The target was N-acylneuraminate cytidylyltransferase from Pseudomonadota.

Target sequence: MRVLALIPARGGSKGFPGKNLALMAGRPLLDWTIQAALACPAVSRTVLSTDDAAIAEAGRLAGAETPFLRPAALAEDATPALPVIVHAIETLAAEGDVFDAVAYLQPTSPLRAAADIARAIALMTQTGADTIVSVVPVPHPFSPTSLMQETSDGRLEFCAPPEARRFRRQDKERLFARNGPAILLSRTATLMGGELYGPHIRALPMHAFRSIDIDTAEDLMLAEAVFPLAAATLAGERA

Starting minibinder sequence: SEEEKELMEALEKLGPYFLDLMKEKLRGRKKFSVDDLTEEELEEIAERLIELGIPEKDVRIVMNFIRKRIREKR

The two are predicted to dock like this:
Amino acid sequence: MRVLALIPARGGSKGFPGKNLALMAGRPLLDWTIQAALACPAVSRTVLSTDDAAIAEAGRLAGAETPFLRPAALAEDATPALPVIVHAIETLAAEGDVFDAVAYLQPTSPLRAAADIARAIALMTQTGADTIVSVVPVPHPFSPTSLMQETSDGRLEFCAPPEARRFRRQDKERLFARNGPAILLSRTATLMGGELYGPHIRALPMHAFRSIDIDTAEDLMLAEAVFPLAAATLAGERA
Amino acid sequence: SEEEKELMEALEKLGPYFLDLMKEKLRGRKKFSVDDLTEEELEEIAERLIELGIPEKDVRIVMNFIRKRIREKR
Repeated sequence: MRVLALIPARGGSKGFPGKNLALMAGRPLLDWTIQAALACPAVSRTVLSTDDAAIAEAGRLAGAETPFLRPAALAEDATPALPVIVHAIETLAAEGDVFDAVAYLQPTSPLRAAADIARAIALMTQTGADTIVSVVPVPHPFSPTSLMQETSDGRLEFCAPPEARRFRRQDKERLFARNGPAILLSRTATLMGGELYGPHIRALPMHAFRSIDIDTAEDLMLAEAVFPLAAATLAGERA
Repeated sequence: SEEEKELMEALEKLGPYFLDLMKEKLRGRKKFSVDDLTEEELEEIAERLIELGIPEKDVRIVMNFIRKRIREKR
């Protein structure tokens, strides 16, 4: 299976200016994701999609390929992921290179490791899934059927309709939340068909310490604070 | 190894709760690592995790891992 690692990094982050180049544990945030992709033998190419020439140069120096600049129209705050991915697929296909799947790897998940990417690719092969998405487990009290919301007049209501609610904790359902996602791996056919997620989706559970999503300077500080524990979670997985 | 497996299991149980406690410790600080925790802070964190219902054995496994790291950096 030929897999493209696509790393999106636009220059115009308003909530955290310069986020992709901010240092975490002595290295730029972007560099952690590039190195994870490069260290994964199952990844065929590591390509950076950015509209920013300085980010493109930083990514190239870190070892990513920058065969194009992302069009400015695809680098706005509200730009969805799918057009960014399709642009990369089409641009590389026009140059004669096609892929079976794309691993969409946001730089804001710097603690996702090469081993996580390898597990995602292996899981797609083993299950025949259209999409692998990285997740963390959700405790049952936080399930959609257990959640309640407060109305404007101070009353509680269930979020889920009555027919969907469950009373028993012993139900077999395993609940997950996407962790960014740190890894979104989808088949090229699914993506070119207009969907980020295909009909057959499999979960890639990841440790909470490797699942930190960086949106603020405080998130970055948290990632740095627990970095040694995140590293420790990998030692057991090599066995 | 058995020790690595026990640590992995303990880390899974602590995961999100430990992250929340670390966010509290980070407030008002510039740079901070688990390697900078004092023994008093480690015991405070351990007590709070146990109060949340996490098994004391698993809390102690993680706290001892952090203590070992701090000792080895000196």

All structures and outcomes described here were computed predictions, and none was checked by experiment.

The first mutant carried M22D in helix 2 of the binder, where methionine had rested against target V226. Predicted affinity decreased sharply relative to the starting design, which remained the reference. No reliable binding pose emerged, probably because a short, charged aspartate was costly to bury against a nonpolar surface.

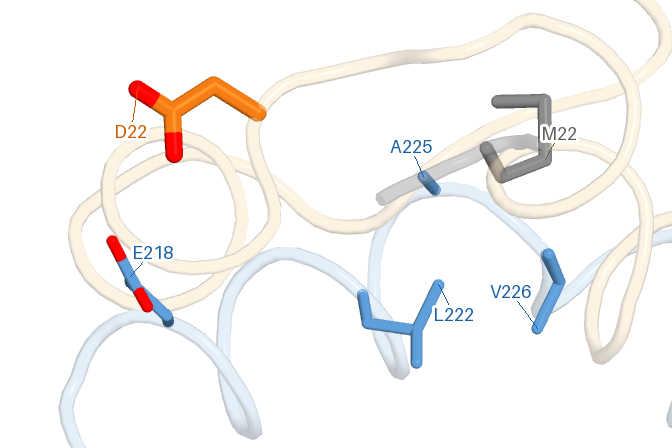
M22D overlaid on the reference pose near target L222 and V226, with the old side chain gray, the new one orange and target residues blue. Dashes in these pictures mark polar contacts in a single prediction; the text goes by what most predictions agree on, which may be fewer bonds.

In helix 4, F65P replaced a phenylalanine that lay against target L229 and A232. This mutant was far inferior by the score and could not be placed with confidence. Proline both removed the aromatic ring and lacked the backbone NH needed for helical hydrogen bonding, so either effect may have contributed.

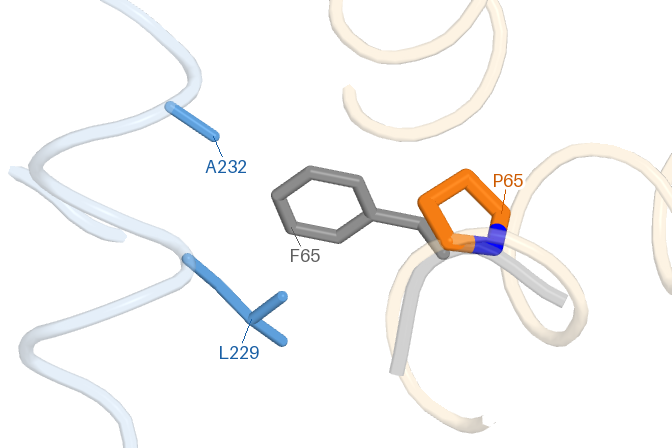
F65P overlaid on the reference pose beside target L229 and A232.

K31Q changed a binder loop lysine that only grazed target E224. Predicted affinity stayed about the same, and the mutation was not kept. Glutamine made no lasting target contact, suggesting that the lysine's charge had contributed little despite the nearby glutamate.

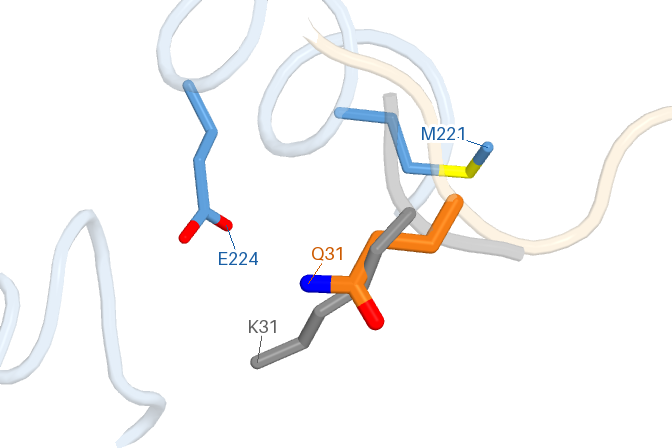
K31Q near target M221 and E224.

I66V removed one carbon from a helix 4 side chain that leaned on target L229. The modelled interaction got weaker. Valine scarcely reached L229, and although binder M8 gained a contact with target E237, this apparently did not offset the looser hydrophobic packing.

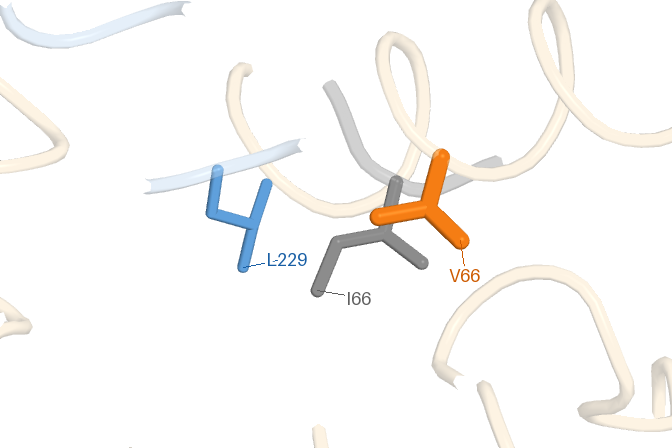
I66V beside target L229.

One turn along the same helix, R69K exchanged an arginine that lay against target P228. The mutant was expected to be a weaker binder than the reference. Lysine held no steady target contact, while binder M8 again reached target E237. Since the positive charge was preserved, side-chain shape and packing probably made the difference.

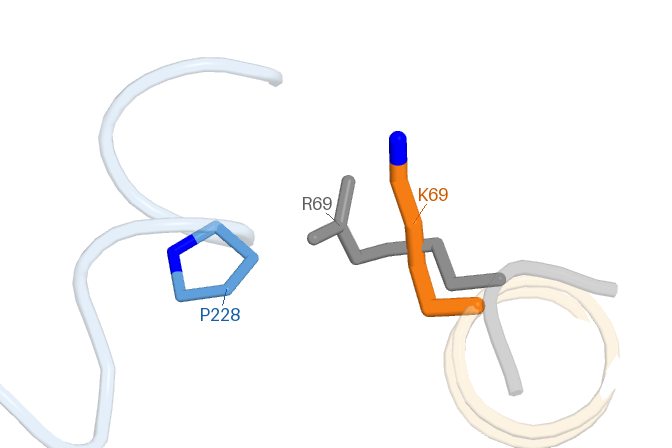
R69K beside target P228.

In helix 1, E4A shortened a glutamate that touched target A235. Predicted affinity increased, and this mutant became the reference. Alanine kept the A235 contact and binder M8 gained target E237, although binder F18 and L19 lost target V226 and L222, respectively. A small, helix-favoring residue may have suited the methyl group of A235 better than a charged one.

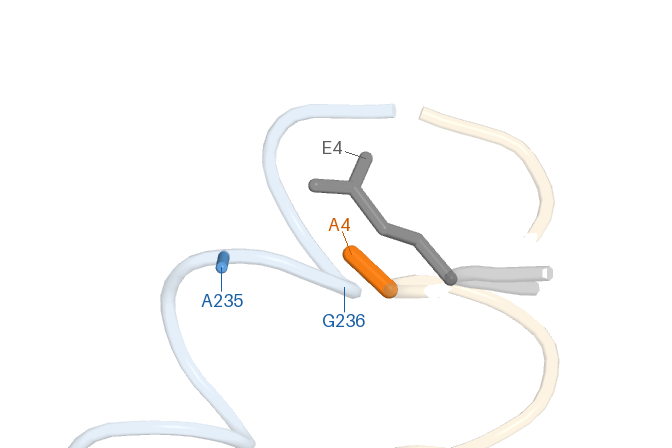
E4A near target A235 and G236.

A4V/L19V/K23N/S33A altered the first two helices and a loop. Binder A4 had contacted target A235, L19 had met target F209 and V226, K23 had lain on target L222, and S33 had brushed target A225 and P228. By the score, the combination was far inferior to the E4A reference. It yielded no trustworthy pose. Shorter, less helix-favoring residues in helix 2 were a plausible cause, but no single mutation could be blamed.

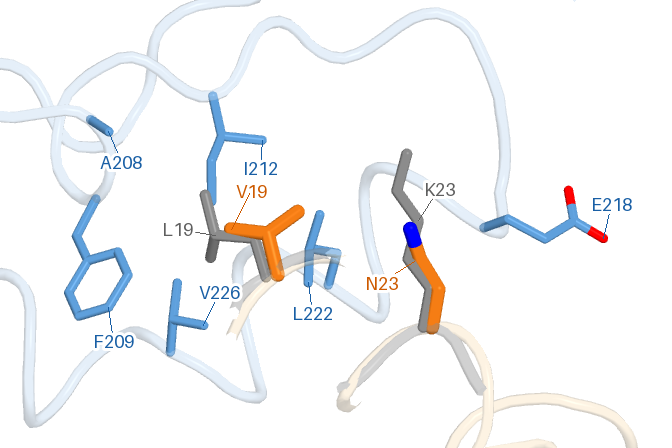
L19V and K23N near target F209, L222 and V226.

Another combination was K5N/L26Y/K30I/R69S. In the binder's helices, K5 had touched target A239, L26 had covered target M221 and L222, and R69 had met target P228, while loop residue K30 just reached M221. The modelled interaction became much weaker, with no dependable placement of the binder. Crowding by tyrosine or lost packing with serine could have contributed, though their effects were not separable.

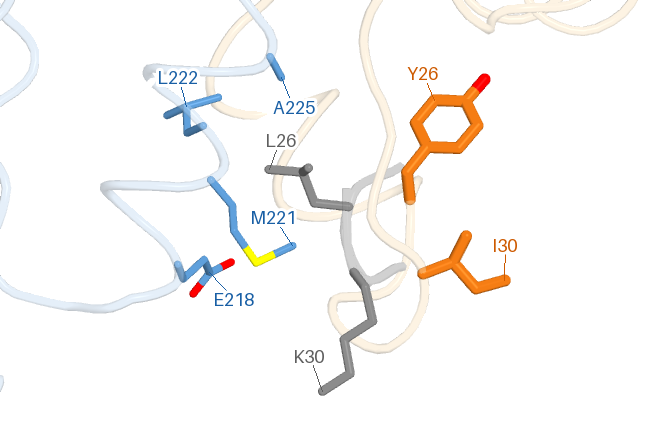
L26Y and K30I overlaid on the reference pose near target M221 and L222.

K5F put an aromatic ring in place of the helix 1 lysine that contacted target A239. A large decrease in predicted affinity followed. Phenylalanine merely skimmed target G236, and binder M8 lost target E237, although binder L11 and L19 gained target A232 and L222, respectively. The ring may have lacked a pocket to fill, but these contacts did not explain the size of the decrease.

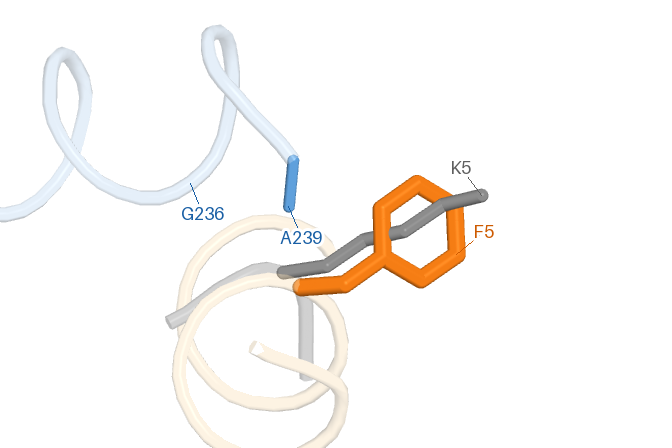
K5F near target G236 and A239.

F32M replaced a loop phenylalanine in light contact with target M221, E224 and A225. The mutant was comparable by the score, so the reference stood. Methionine touched the same residues just as lightly, and binder L26 gained target A225. The ring at position 32 therefore seemed dispensable.

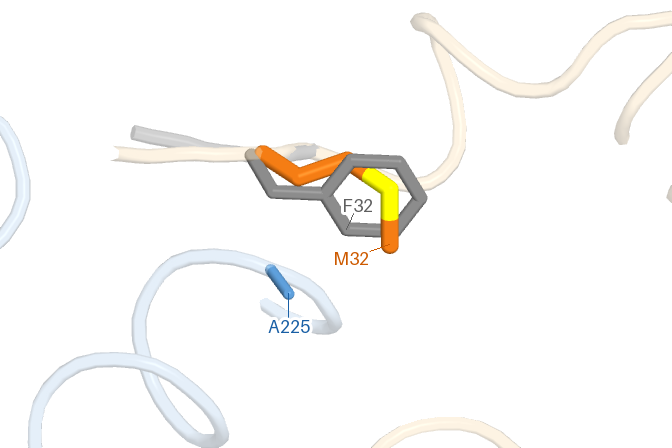
F32M beside target A225.

L19I moved the branch point of a helix 2 side chain seated on target F209 and V226. The modelled interaction was essentially unchanged, and leucine was retained. Isoleucine met target A208, F209 and L222, while binder L11, L14 and P16 gained target A232, F209 and A208, respectively. This hydrophobic patch apparently accepted either shape, and added contacts did not guarantee an improvement.

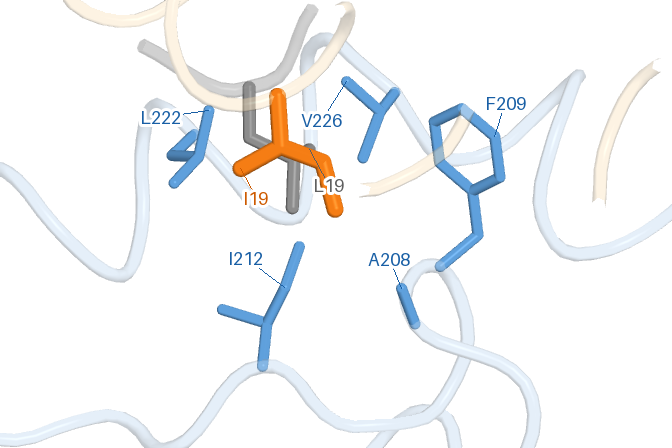
L19I among target A208, F209, I212, L222 and V226.

L26M/R29Y/F65M/R69H spanned helix 2, the following loop and helix 4. Binder L26 had rested on target M221 and L222, R29 had grazed M221, F65 had covered target L229 and A232, and R69 had met target P228. The result was expected to be a much weaker binder. Positions 26, 29 and 69 kept their partners, but M65 had no stable target contact. Helix 1 also lost packing with target L229, T233 and A235, while binder L11 gained target H207 and L19 gained target L222. Loss of the F65 ring was a likely contributor, though this mutant did not isolate it.

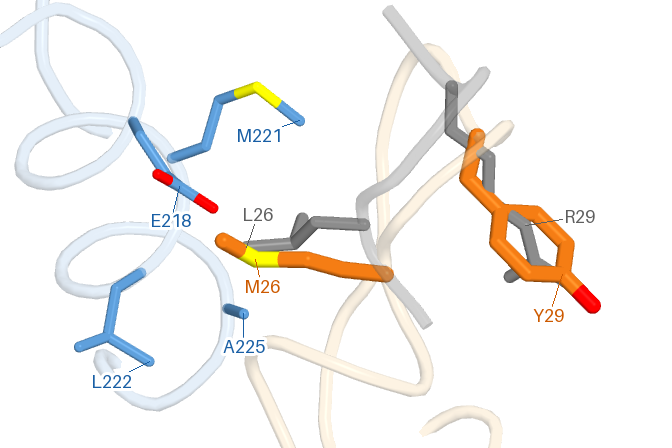
L26M and R29Y near target E218, M221, L222 and A225.

F65G removed the entire helix 4 side chain that bridged target L229 and A232. Predicted affinity decreased steeply, and no convincing pose was found. Like proline, glycine both deleted the ring and disfavored a helix, so lost packing and a less stable fold remained possible explanations.

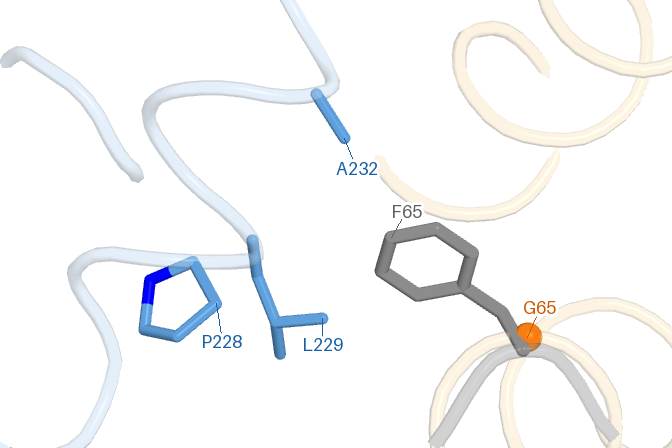
F65G overlaid on the reference pose near target P228, L229 and A232.

M8Y changed a helix 1 methionine that contacted target T233, G236 and E237 and shared a backbone hydrogen bond with target H207. The mutant was superior by the score and became the reference, now carrying E4A/M8Y. Tyrosine preserved all these interactions and also packed against H207. Its broad ring probably covered this surface more fully than the flexible methionine had.

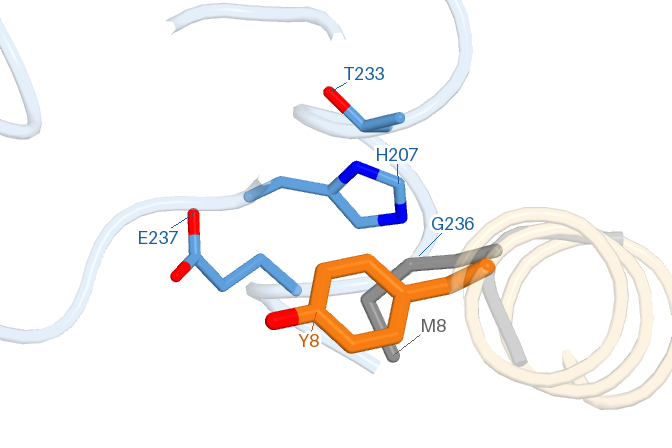
M8Y among target H207, T233, G236 and E237.

S33Y enlarged a loop serine that lightly touched target A225 and P228. Against the E4A/M8Y reference, the modelled interaction got weaker. Tyrosine nevertheless hydrogen-bonded to and lay against target E224, and binder L19 gained target L222. These gains did not explain the outcome, although an exposed hydrogen bond often adds little because water competes for both partners.

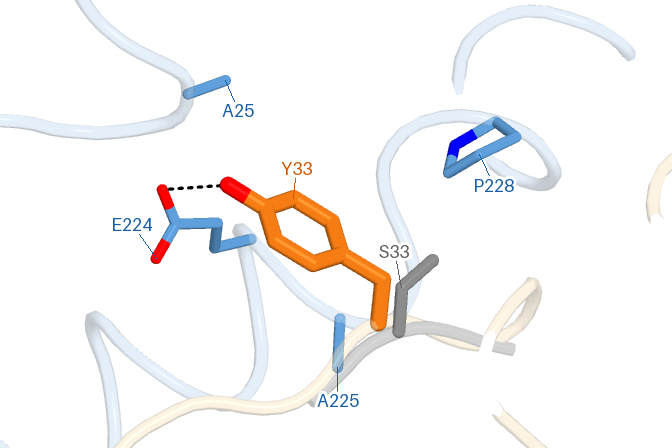
S33Y near target E224, A225 and P228.

K5R/E12S/L19F/R69L involved helices 1, 2 and 4. In the reference, binder K5 had only brushed target G236 and A239, E12 had shared a backbone hydrogen bond with target H207, L19 had contacted target F209 and V226, and R69 had lain against target P228. Predicted affinity increased, and all four mutations were kept. R5 grazed G236, S12 added a hydrogen bond to H207 alongside the backbone one, F19 spread across target A208, F209, I212, L222 and V226, and L69 maintained the P228 contact. Target V226 traded binder M22 for F18, and binder K23 moved from target L222 to E218. Fuller hydrophobic coverage and the added hydrogen bond were plausible reasons, but the gain could be assigned only to the set.

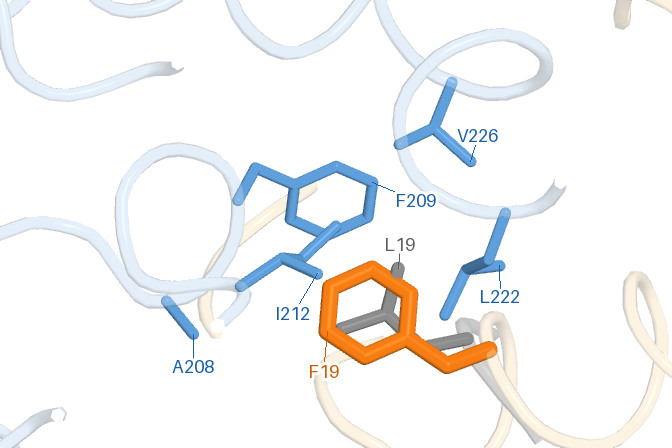
L19F among target A208, F209, I212, L222 and V226.

The best design overall carried E4A/K5R/M8Y/E12S/L19F/R69L. It had a confidently predicted interface and was expected to be a much stronger binder than the starting design.

Final sequence: SEEARELYEALSKLGPYFFDLMKEKLRGRKKFSVDDLTEEELEEIAERLIELGIPEKDVRIVMNFIRKLIREKR

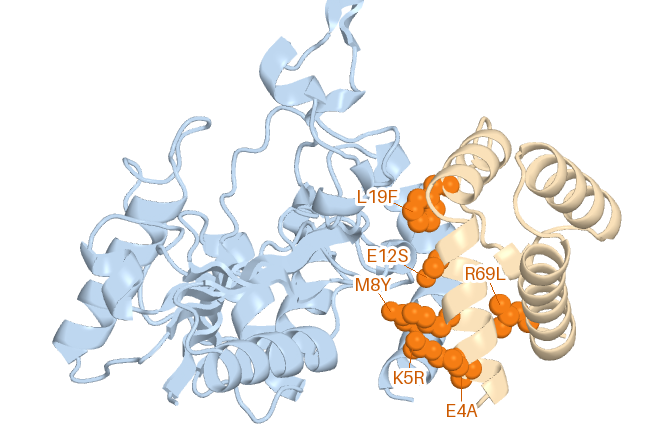
The final complex, with the target pale blue, the binder pale orange and side chains that differ from the start as orange spheres.

Overall, the predictions favored broad hydrophobic coverage of the target's helical surface from A208 to A232. Binder L11, F18 and F19 gathered around target F209, while L26 covered target M221 and L222. Binder V34 packed against target P228 and L229 and formed a backbone hydrogen bond with target A225. In helix 4, the preferred residues were phenylalanine at 65, isoleucine over valine at 66, and a side chain at 69 able to lie against target P228, apparently with no need for charge. In helix 1, the predictions favored a small residue at 4 and tyrosine at 8 beside target H207. The hydrogen-bonding serine at 12 and the aromatic ring at 19 were supported only as part of a combination.

The predictions disfavored aspartate at binder position 22, helix-breaking residues at 65, lysine at 69, and aromatic rings at the peripheral positions 5 and 33. The substitutions tried at loop positions 31 and 32 made little difference.